Designing a nanobody against a DUF2833 domain-containing protein

The target, a DUF2833 domain-containing protein from the Klebsiella/Raoultella group: MRKVEIVPVTEEHIAAMLPHVRQADRDEFMAAAGMQPAEVIVRAMKSASVSAAGLINGHVVTIFGISPASIITGRGIPWLLSTDLMEQQPVTFLRHCRPVLRDMSRGYRFLENYVDARNHAAKAWLHWLGFRLEDPAPYGLMGLPFHRFTMENKNV

The starting nanobody: QVQLVESGGGSVQPGGSLRLSCVVSGYTLSIWGPGWFRQVPGKGLEWVSGIKVESGTTYYADSVKGRFTISQDNAKNTVYLQMNSLKPEDTAMYYCAAVELSRSGFQLHRYWGKGTQVTVSS

Co-folded model of the target and the binder:
């Protein structure tokens, strides 16, 4: 039986996840900003208004959150680091994610970020979660194709 | 808060050279600098070059490798694009874009200048 838990992030969760971050996520961080996952997660956790760790059977499979972009316009930046294990069991975890996304996005009128066109699993997850993906365009440090993805929250 | 001003565009003959400048103001570059993009009217945006400020590592589109050189002035928040051996297909509006790491470290804010026109014709 697969037990899915979504819990507050600890330093132990971060340390356990970092060696197992998916190669597509690593490639995306490098293409956009020239960063390794360790630097990405430190910056993400410092800026987040809300964050969580996703566990399957006690093992961390993802850490994710939303960081504010503009308080005045209510814009937020959703972000996620994921593992090979999450990619192997995406339906199990994603089924729990919709109510969590709704709760975490409370207070934001508009969510926006960019995903590497090569990161096919992440693109599929974003689509399933209800994000709209635009056509790819050059983005970031190396000019590789990224999709802008968005979600509007009418209840804000 | 971040503003970018491009300059150095103009008209040259094929084989000529131009040097574009991008001055970033309103904020100090934090980790890595701006890159260059270009656009021919009615066509999509094309990435040209990028530079990571901390390491000085440079990146180029295949179409400009060996002809263009991106560089930075360490103290002046300025990025340059030296354009040599110019061809008619390099004719475009050139845009500087600044990439500032957001506080999330995950989303990049993209700031754009108004562009500078480069025209290469005989």
């Amino acid at each position: 039986m697969r037990k899915v838990e979504i819990v507050p992030v600890t330093e132990e969760h971060i340390a356990a996840m970092l060696p197992h971050v998916r190669q597509a996520d690593r490639d995306e961080f490098m293409a956009a900003a020239g960063m390794q996952p360790a630097e990405v997660i430190v910056r993400a956790m410092k800026s987040a208004s809300v964050s969580a760790a996703g566990l399957i059977n006690g093992h961390v499979v993802t850490i994710f959150g939303i960081s504010p972009a503009s308080i005045i316009t209510g814009r937020g930046i959703p972000w996620l680091l994921s593992t090979d294990l999450m990619e192997q069991q995406p339906v199990t975890f994603l089924r729990h994610c919709r109510p969590v996304l709704r709760d975490m996005s409370r207070g934001y009128r508009f969510l926006e970020n960019y995903v590497d066109a090569r990161n096919h699993a992440a693109k599929a997850w974003l689509h399933w979660l209800g994000f709209r993906l635009e056509d790819p365009a050059p983005y970031g440090l190396m000019g590789l194709p990224f999709h802008r993805f968005t979600m509007e929250n009418k209840n804000v | 808060q971040v503003q970018l001003v491009e300059s150095g565009g103009g008209s040259v003959q094929p084989g000529g050279s131009l040097r574009l400048s991008c001055v970033v103001s309103g904020y100090t570059l934090s980790i890595w600098g701006p890159g260059w993009f270009r656009q021919v009217p009615g066509k999509g945006l094309e990435w040209v070059s990028g530079i990571k400020v901390e390491s000085g590592t440079t990146y180029y589109a295949d179409s400009v490798k060996g002809r263009f050189t991106i560089s930075q002035d360490n103290a002046k928040n300025t990025v340059y694009l030296q354009m040599n051996s110019l061809k008619p297909e390099d004719t475009a509006m050139y845009y500087c874009a600044a990439v500032e790491l957001s506080r999330s470290g995950f989303q990049l804010h993209r700031y754009w200048g108004k562009g500078t026109q480069v025209t290469v014709s005989s």

The target site includes helical residues such as A33, R43 and A44, strand residues such as I77, W79, N113 and Y139, and loop residues M35, G140, L141 and M142. Numbering is sequential along each chain, with no antibody scheme. All structures and outcomes here are computed predictions, with no binding measurements behind them. Each design is built on and compared with the best so far, called the reference.

With F106→L + Q107→M + R110→M, all in the binder's CDR3 loop, the modelled interface improves. The starting nanobody has no reliable placement, but now L106 rests against target A44 and W79, M107 against target I77, E112 and Y114, and M110 against target Y139. Flexible, nonpolar side chains plausibly suit these largely hydrophobic surfaces. This design becomes the reference.

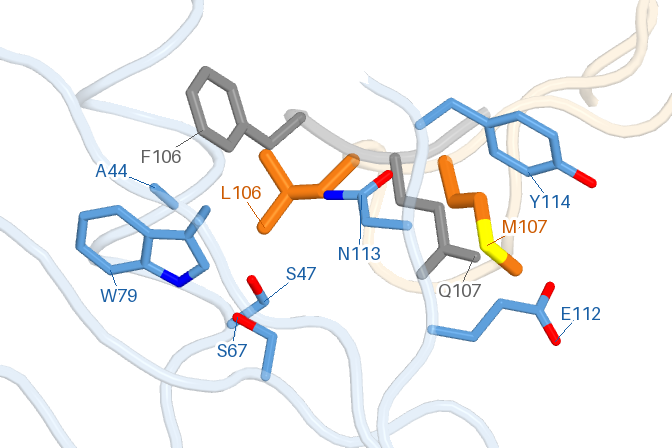
F106→L and Q107→M near target A44, W79 and Y114, with old side chains gray, new ones orange and target residues blue. Here and below, any dashes link polar atoms that lie close in one sampled model; the text follows the consensus of the predictions, so the two can differ.

I51→F + V99→A + L106→I is predicted to be severely damaging. In the reference, I51 grazes target L141, V99 meets target G140, and L106 sits against target A44 and W79. Afterwards the binder cannot be placed reliably, so the contacts cannot identify a culprit. The reference stays.

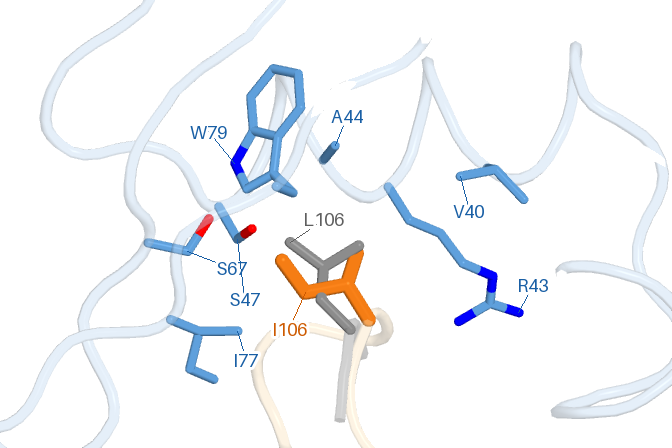
L106→I with target A44, I77 and W79.

Under L101→I + S102→W + S104→R, the modelled interaction gets much weaker. L101 originally lies against target M35, while both serines skim target I77. Two bulky replacements may crowd this edge, and R104 could repel target R43, but no dependable pose remains to check either idea. None is kept.

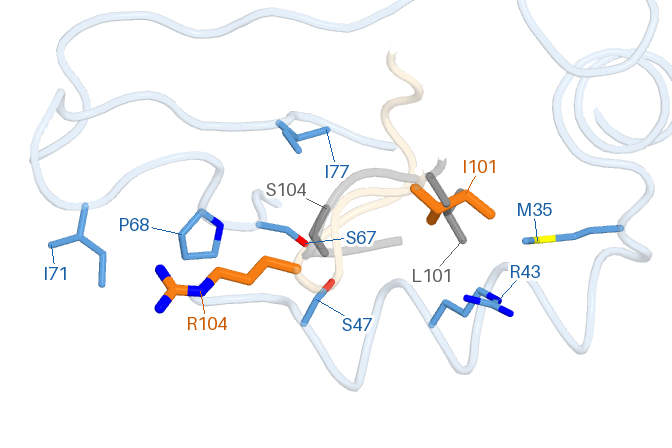
S104→R and L101→I with target M35, R43 and I77.

G50→T + V53→R + V99→L is predicted to be advantageous. Where G50 hardly reaches target L141, T50 nestles against it and hydrogen-bonds to its backbone. The longer L99 keeps target G140 and also reaches L141, while position 53 makes no lasting contact either way. A closer grip on this target loop is the likely benefit, though no replacement is tested alone. All three carry forward.

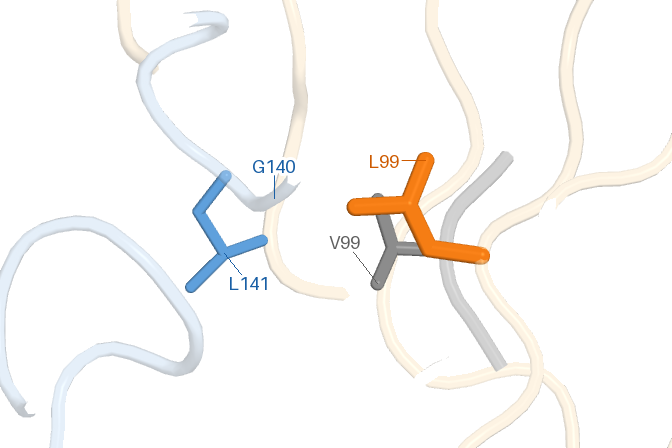
V99→L beside target G140 and L141.

After P34→A in CDR1, the modelled interaction gets stronger. Neither residue steadily touches the target, so contacts do not explain the gain; removing proline's backbone constraint might help neighbouring residues settle. A34 joins the reference.

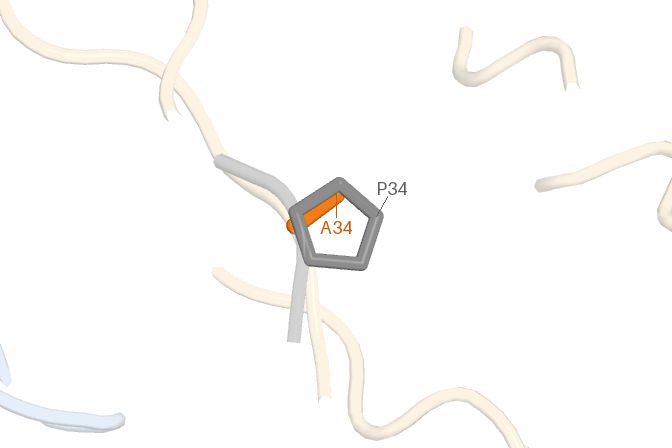
P34→A, with no target residue near enough to draw.

With W32→L + S104→V + L106→Y, the modelled interface deteriorates sharply. L32 lacks tryptophan's ring NH, and both the hydrogen bond to the target A33 backbone and the contact with target M35 disappear. Y106 leaves target A44, W79 and N113 for a patch around target E28 and F29. V104 settles against target S67 and I77, and CDR3 gains bonds to target R43, but these apparently cannot compensate. The design is dropped.

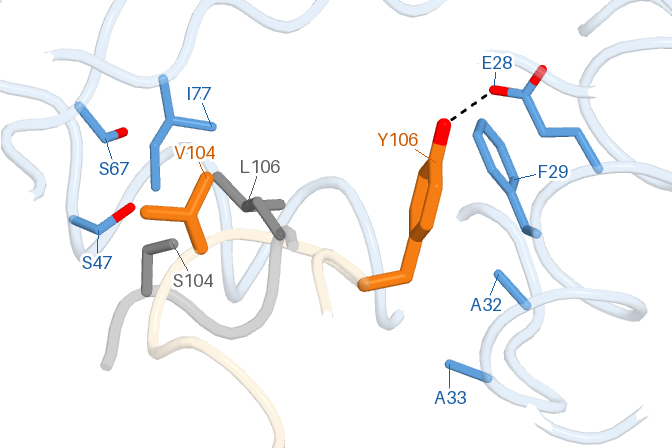
L106→Y and S104→V with target E28, F29, S67 and I77.

K52→M + Y59→I + M107→N is predicted to be tolerated, with essentially no change. M52 still meets target L141, and I59 target L141 and M142, suggesting that other nonpolar surfaces can serve here. N107 retains target I77 and Y114 but gives up E112 and N113. Elsewhere gains accompany losses, and the reference stands.

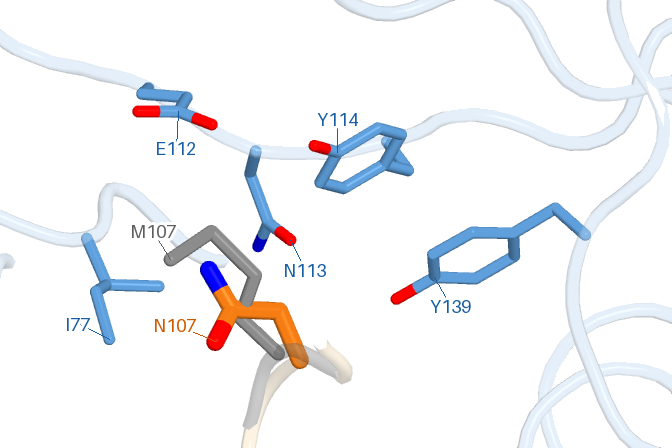
M107→N with target I77, E112, N113 and Y114.

For K52→W + L106→N + L108→N, the modelled interaction gets far weaker. W52 touches more of the target, but the pose shifts and the leucines' backbone hydrogen bonds to target N113 and Y139 vanish. N106 instead meets target I77, and N108 bonds to the target A32 backbone. Polar amides are probably poor substitutes for leucine beside the rings of target W79 and Y139. These replacements are discarded.

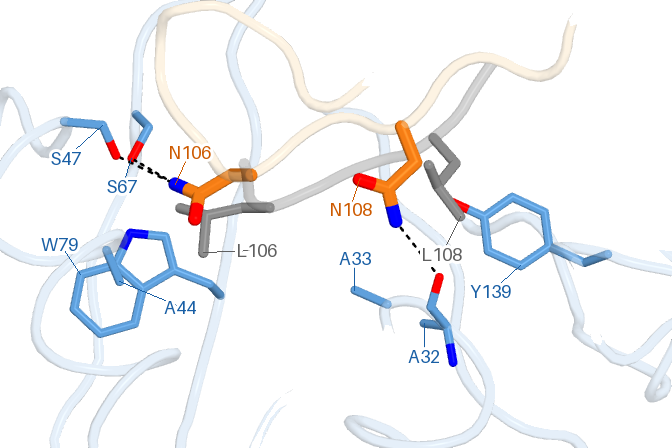
L106→N and L108→N with target A32, A44, W79 and Y139.

With E54→D + H109→Y, the modelled interface improves. Position 54 has no persistent target contact before or after, Y109 gains only a glancing one with target A69, and binder L108 loses target A32. These small changes do not account for the result. Both replacements enter the reference.

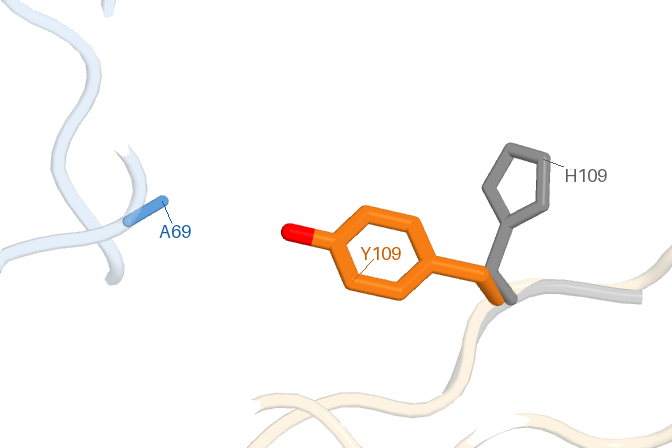
H109→Y beside target A69.

G33→L + G105→A + L108→F is predicted to be highly damaging. L33 gains firmer contact with target L141, while A105 loses glycine's faint touch on target M35 and R43. L108 fits against target A33 and Y139, bonding to the latter through its own backbone, whereas F108 only brushes target Y114 and Y139. The ring may fit poorly, although the lost glycines could also matter. The reference is unchanged.

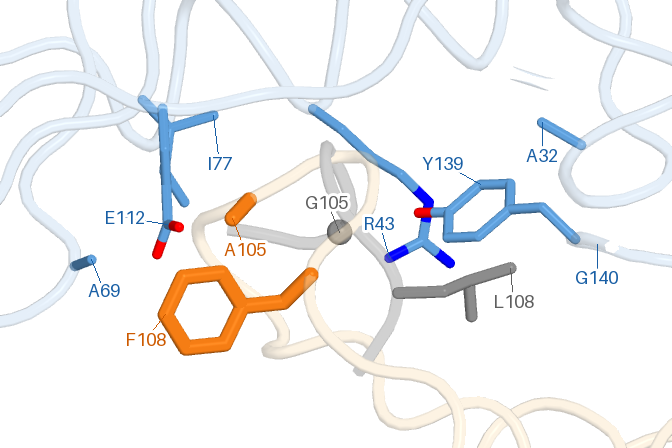
L108→F and G105→A with target A32, R43 and Y139.

L106→M leaves the modelled interaction about as strong as before. Methionine preserves the contacts with target A44 and W79 and the backbone hydrogen bond to target N113, and also reaches target R43. Its flexible, nonpolar chain seems to do leucine's job. The reference keeps L106.

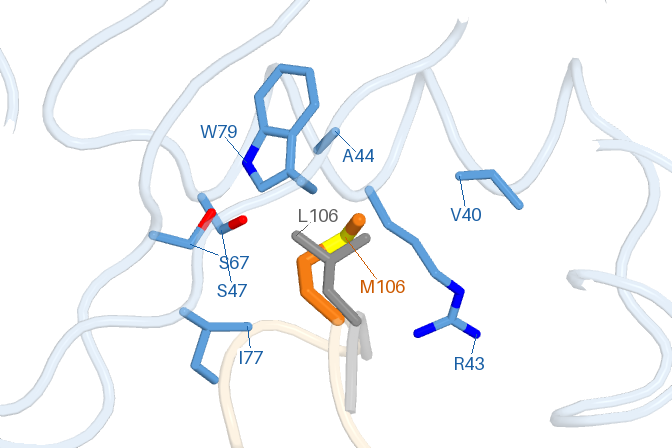
L106→M with target R43, A44 and W79.

Following G33→R + K52→T + Y59→P, the modelled interface deteriorates greatly. R33 leans on target L141, but T52 and P59 lose hold of the target's L141–M142 stretch, and binder W32 loses its bond to target A33. The shorter side chains probably cannot reach, and proline may distort the backbone. Nothing carries forward.

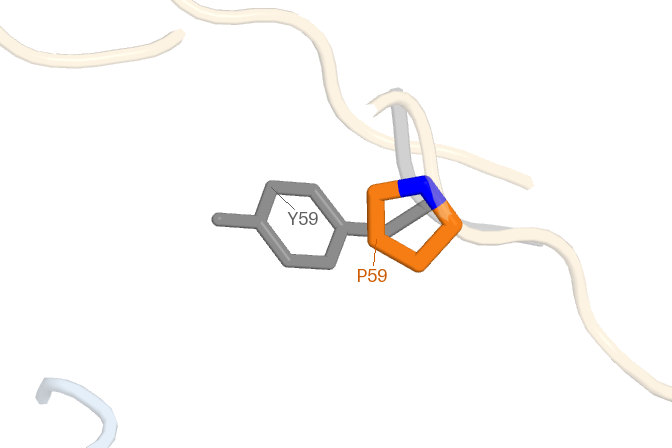
Y59→P, with the old binder laid onto the new pose and no target residue near enough to draw.

I51→Y + L106→Y + L108→S makes the modelled interaction much weaker. Position 51 remains marginal beside target L141. Y106 loses all steady target contact, and little S108 merely skims target Y114 and Y139. Both backbone hydrogen bonds go, and binder M110 leaves target Y139, suggesting that the leucines help seat this whole CDR3 segment. The reference holds.

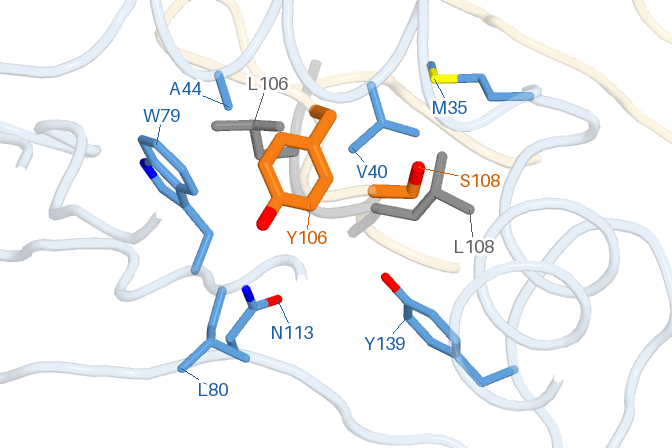
L106→Y and L108→S with target A44, W79, N113 and Y139.

L106→F, a return to the starting residue, is predicted to be damaging. Phenylalanine still meets target A44 and W79 and adds V40, but the backbone hydrogen bond to target N113 is lost. Hydrophobicity alone therefore seems insufficient: the ring may displace a backbone that leucine and methionine leave in position. L106 stays.

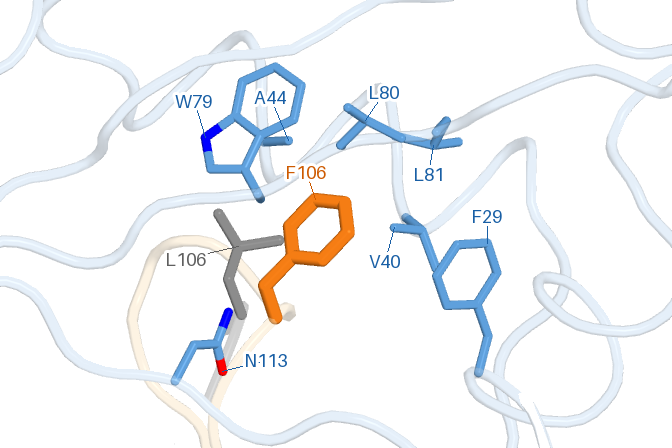
L106→F with target V40, A44, W79 and N113.

With L99→Q, the modelled interaction gets weaker. Leucine's close contacts with target G140 and L141 become faint, and binder M110 loses target Y139. A polar amide probably suits this nonpolar spot less well, and the reference retains leucine.

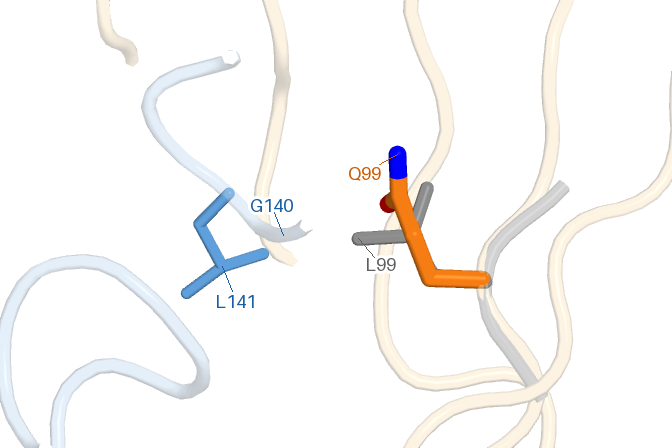
L99→Q beside target G140 and L141.

Under T50→V + I51→V + L101→H, the modelled interface deteriorates markedly. V50 still touches target L141 but has no hydroxyl to bond to its backbone. V51 loses a slight contact with that residue, H101 leaves target M35, and binder L106 loses its bond to target N113. Any of these losses may contribute, and the design is set aside.

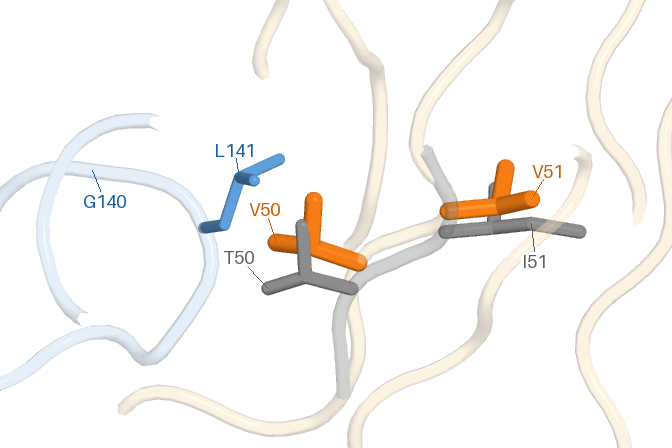
T50→V and I51→V beside target G140 and L141.

L99→P is predicted to be severely damaging. Proline loses target G140 and scarcely reaches L141, which binder Y59 also releases, despite contacts gained elsewhere. Its short, backbone-locking ring may both remove nonpolar contact and reshape the base of CDR3. L99 remains.

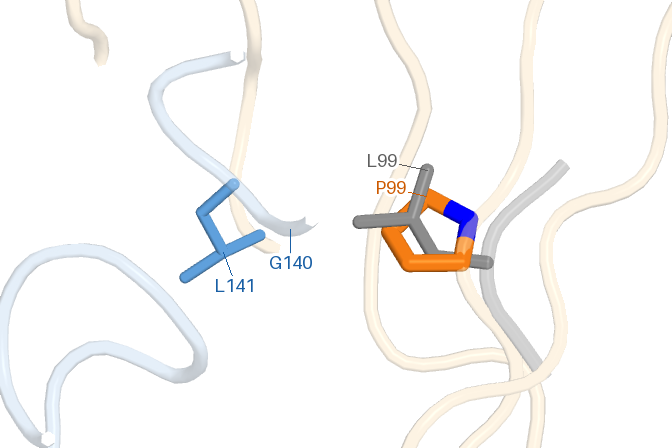
L99→P beside target G140 and L141.

The best design overall carries P34→A + G50→T + V53→R + E54→D + V99→L + F106→L + Q107→M + H109→Y + R110→M. Its modelled interface is far better than the starting nanobody's and is predicted with confidence.

Its sequence: QVQLVESGGGSVQPGGSLRLSCVVSGYTLSIWGAGWFRQVPGKGLEWVSTIKRDSGTTYYADSVKGRFTISQDNAKNTVYLQMNSLKPEDTAMYYCAALELSRSGLMLYMYWGKGTQVTVSS

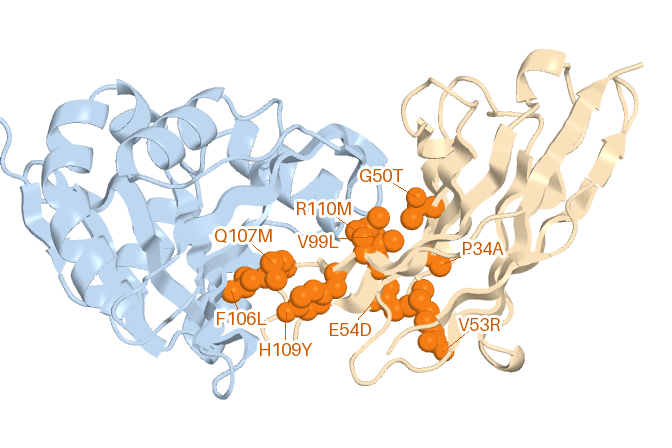
The whole final complex, with the target pale blue, the binder pale orange and side chains that differ from the start as orange spheres.

The predictions favor a binder that surrounds the target loop at L141. Leucine at binder position 99 supplies nonpolar contact, and threonine at 50 adds a hydrogen bond to the target backbone. Binder K52 and Y59 flank this loop, with methionine and isoleucine tolerated there in combination, while framework F37 and W47 meet its ends. Binder W32 bonds to the target A33 backbone and joins L101 against target M35.

Along CDR3, the predictions favor leucine or methionine at 106, against target A44 and W79, and leucine at 108, with their backbones bonded to target N113 and Y139 respectively. Binder M110 also covers target Y139, while position 107 appears more permissive. Away from the contacts, alanine is favored over proline at binder position 34.

The clearest things to avoid in the binder are phenylalanine at 106 and glutamine or proline at 99, each tested alone. Combined replacements also argue, less directly, against tyrosine or asparagine at 106, polar or aromatic residues at 108, and giving up the hydrogen bonds of W32 and T50.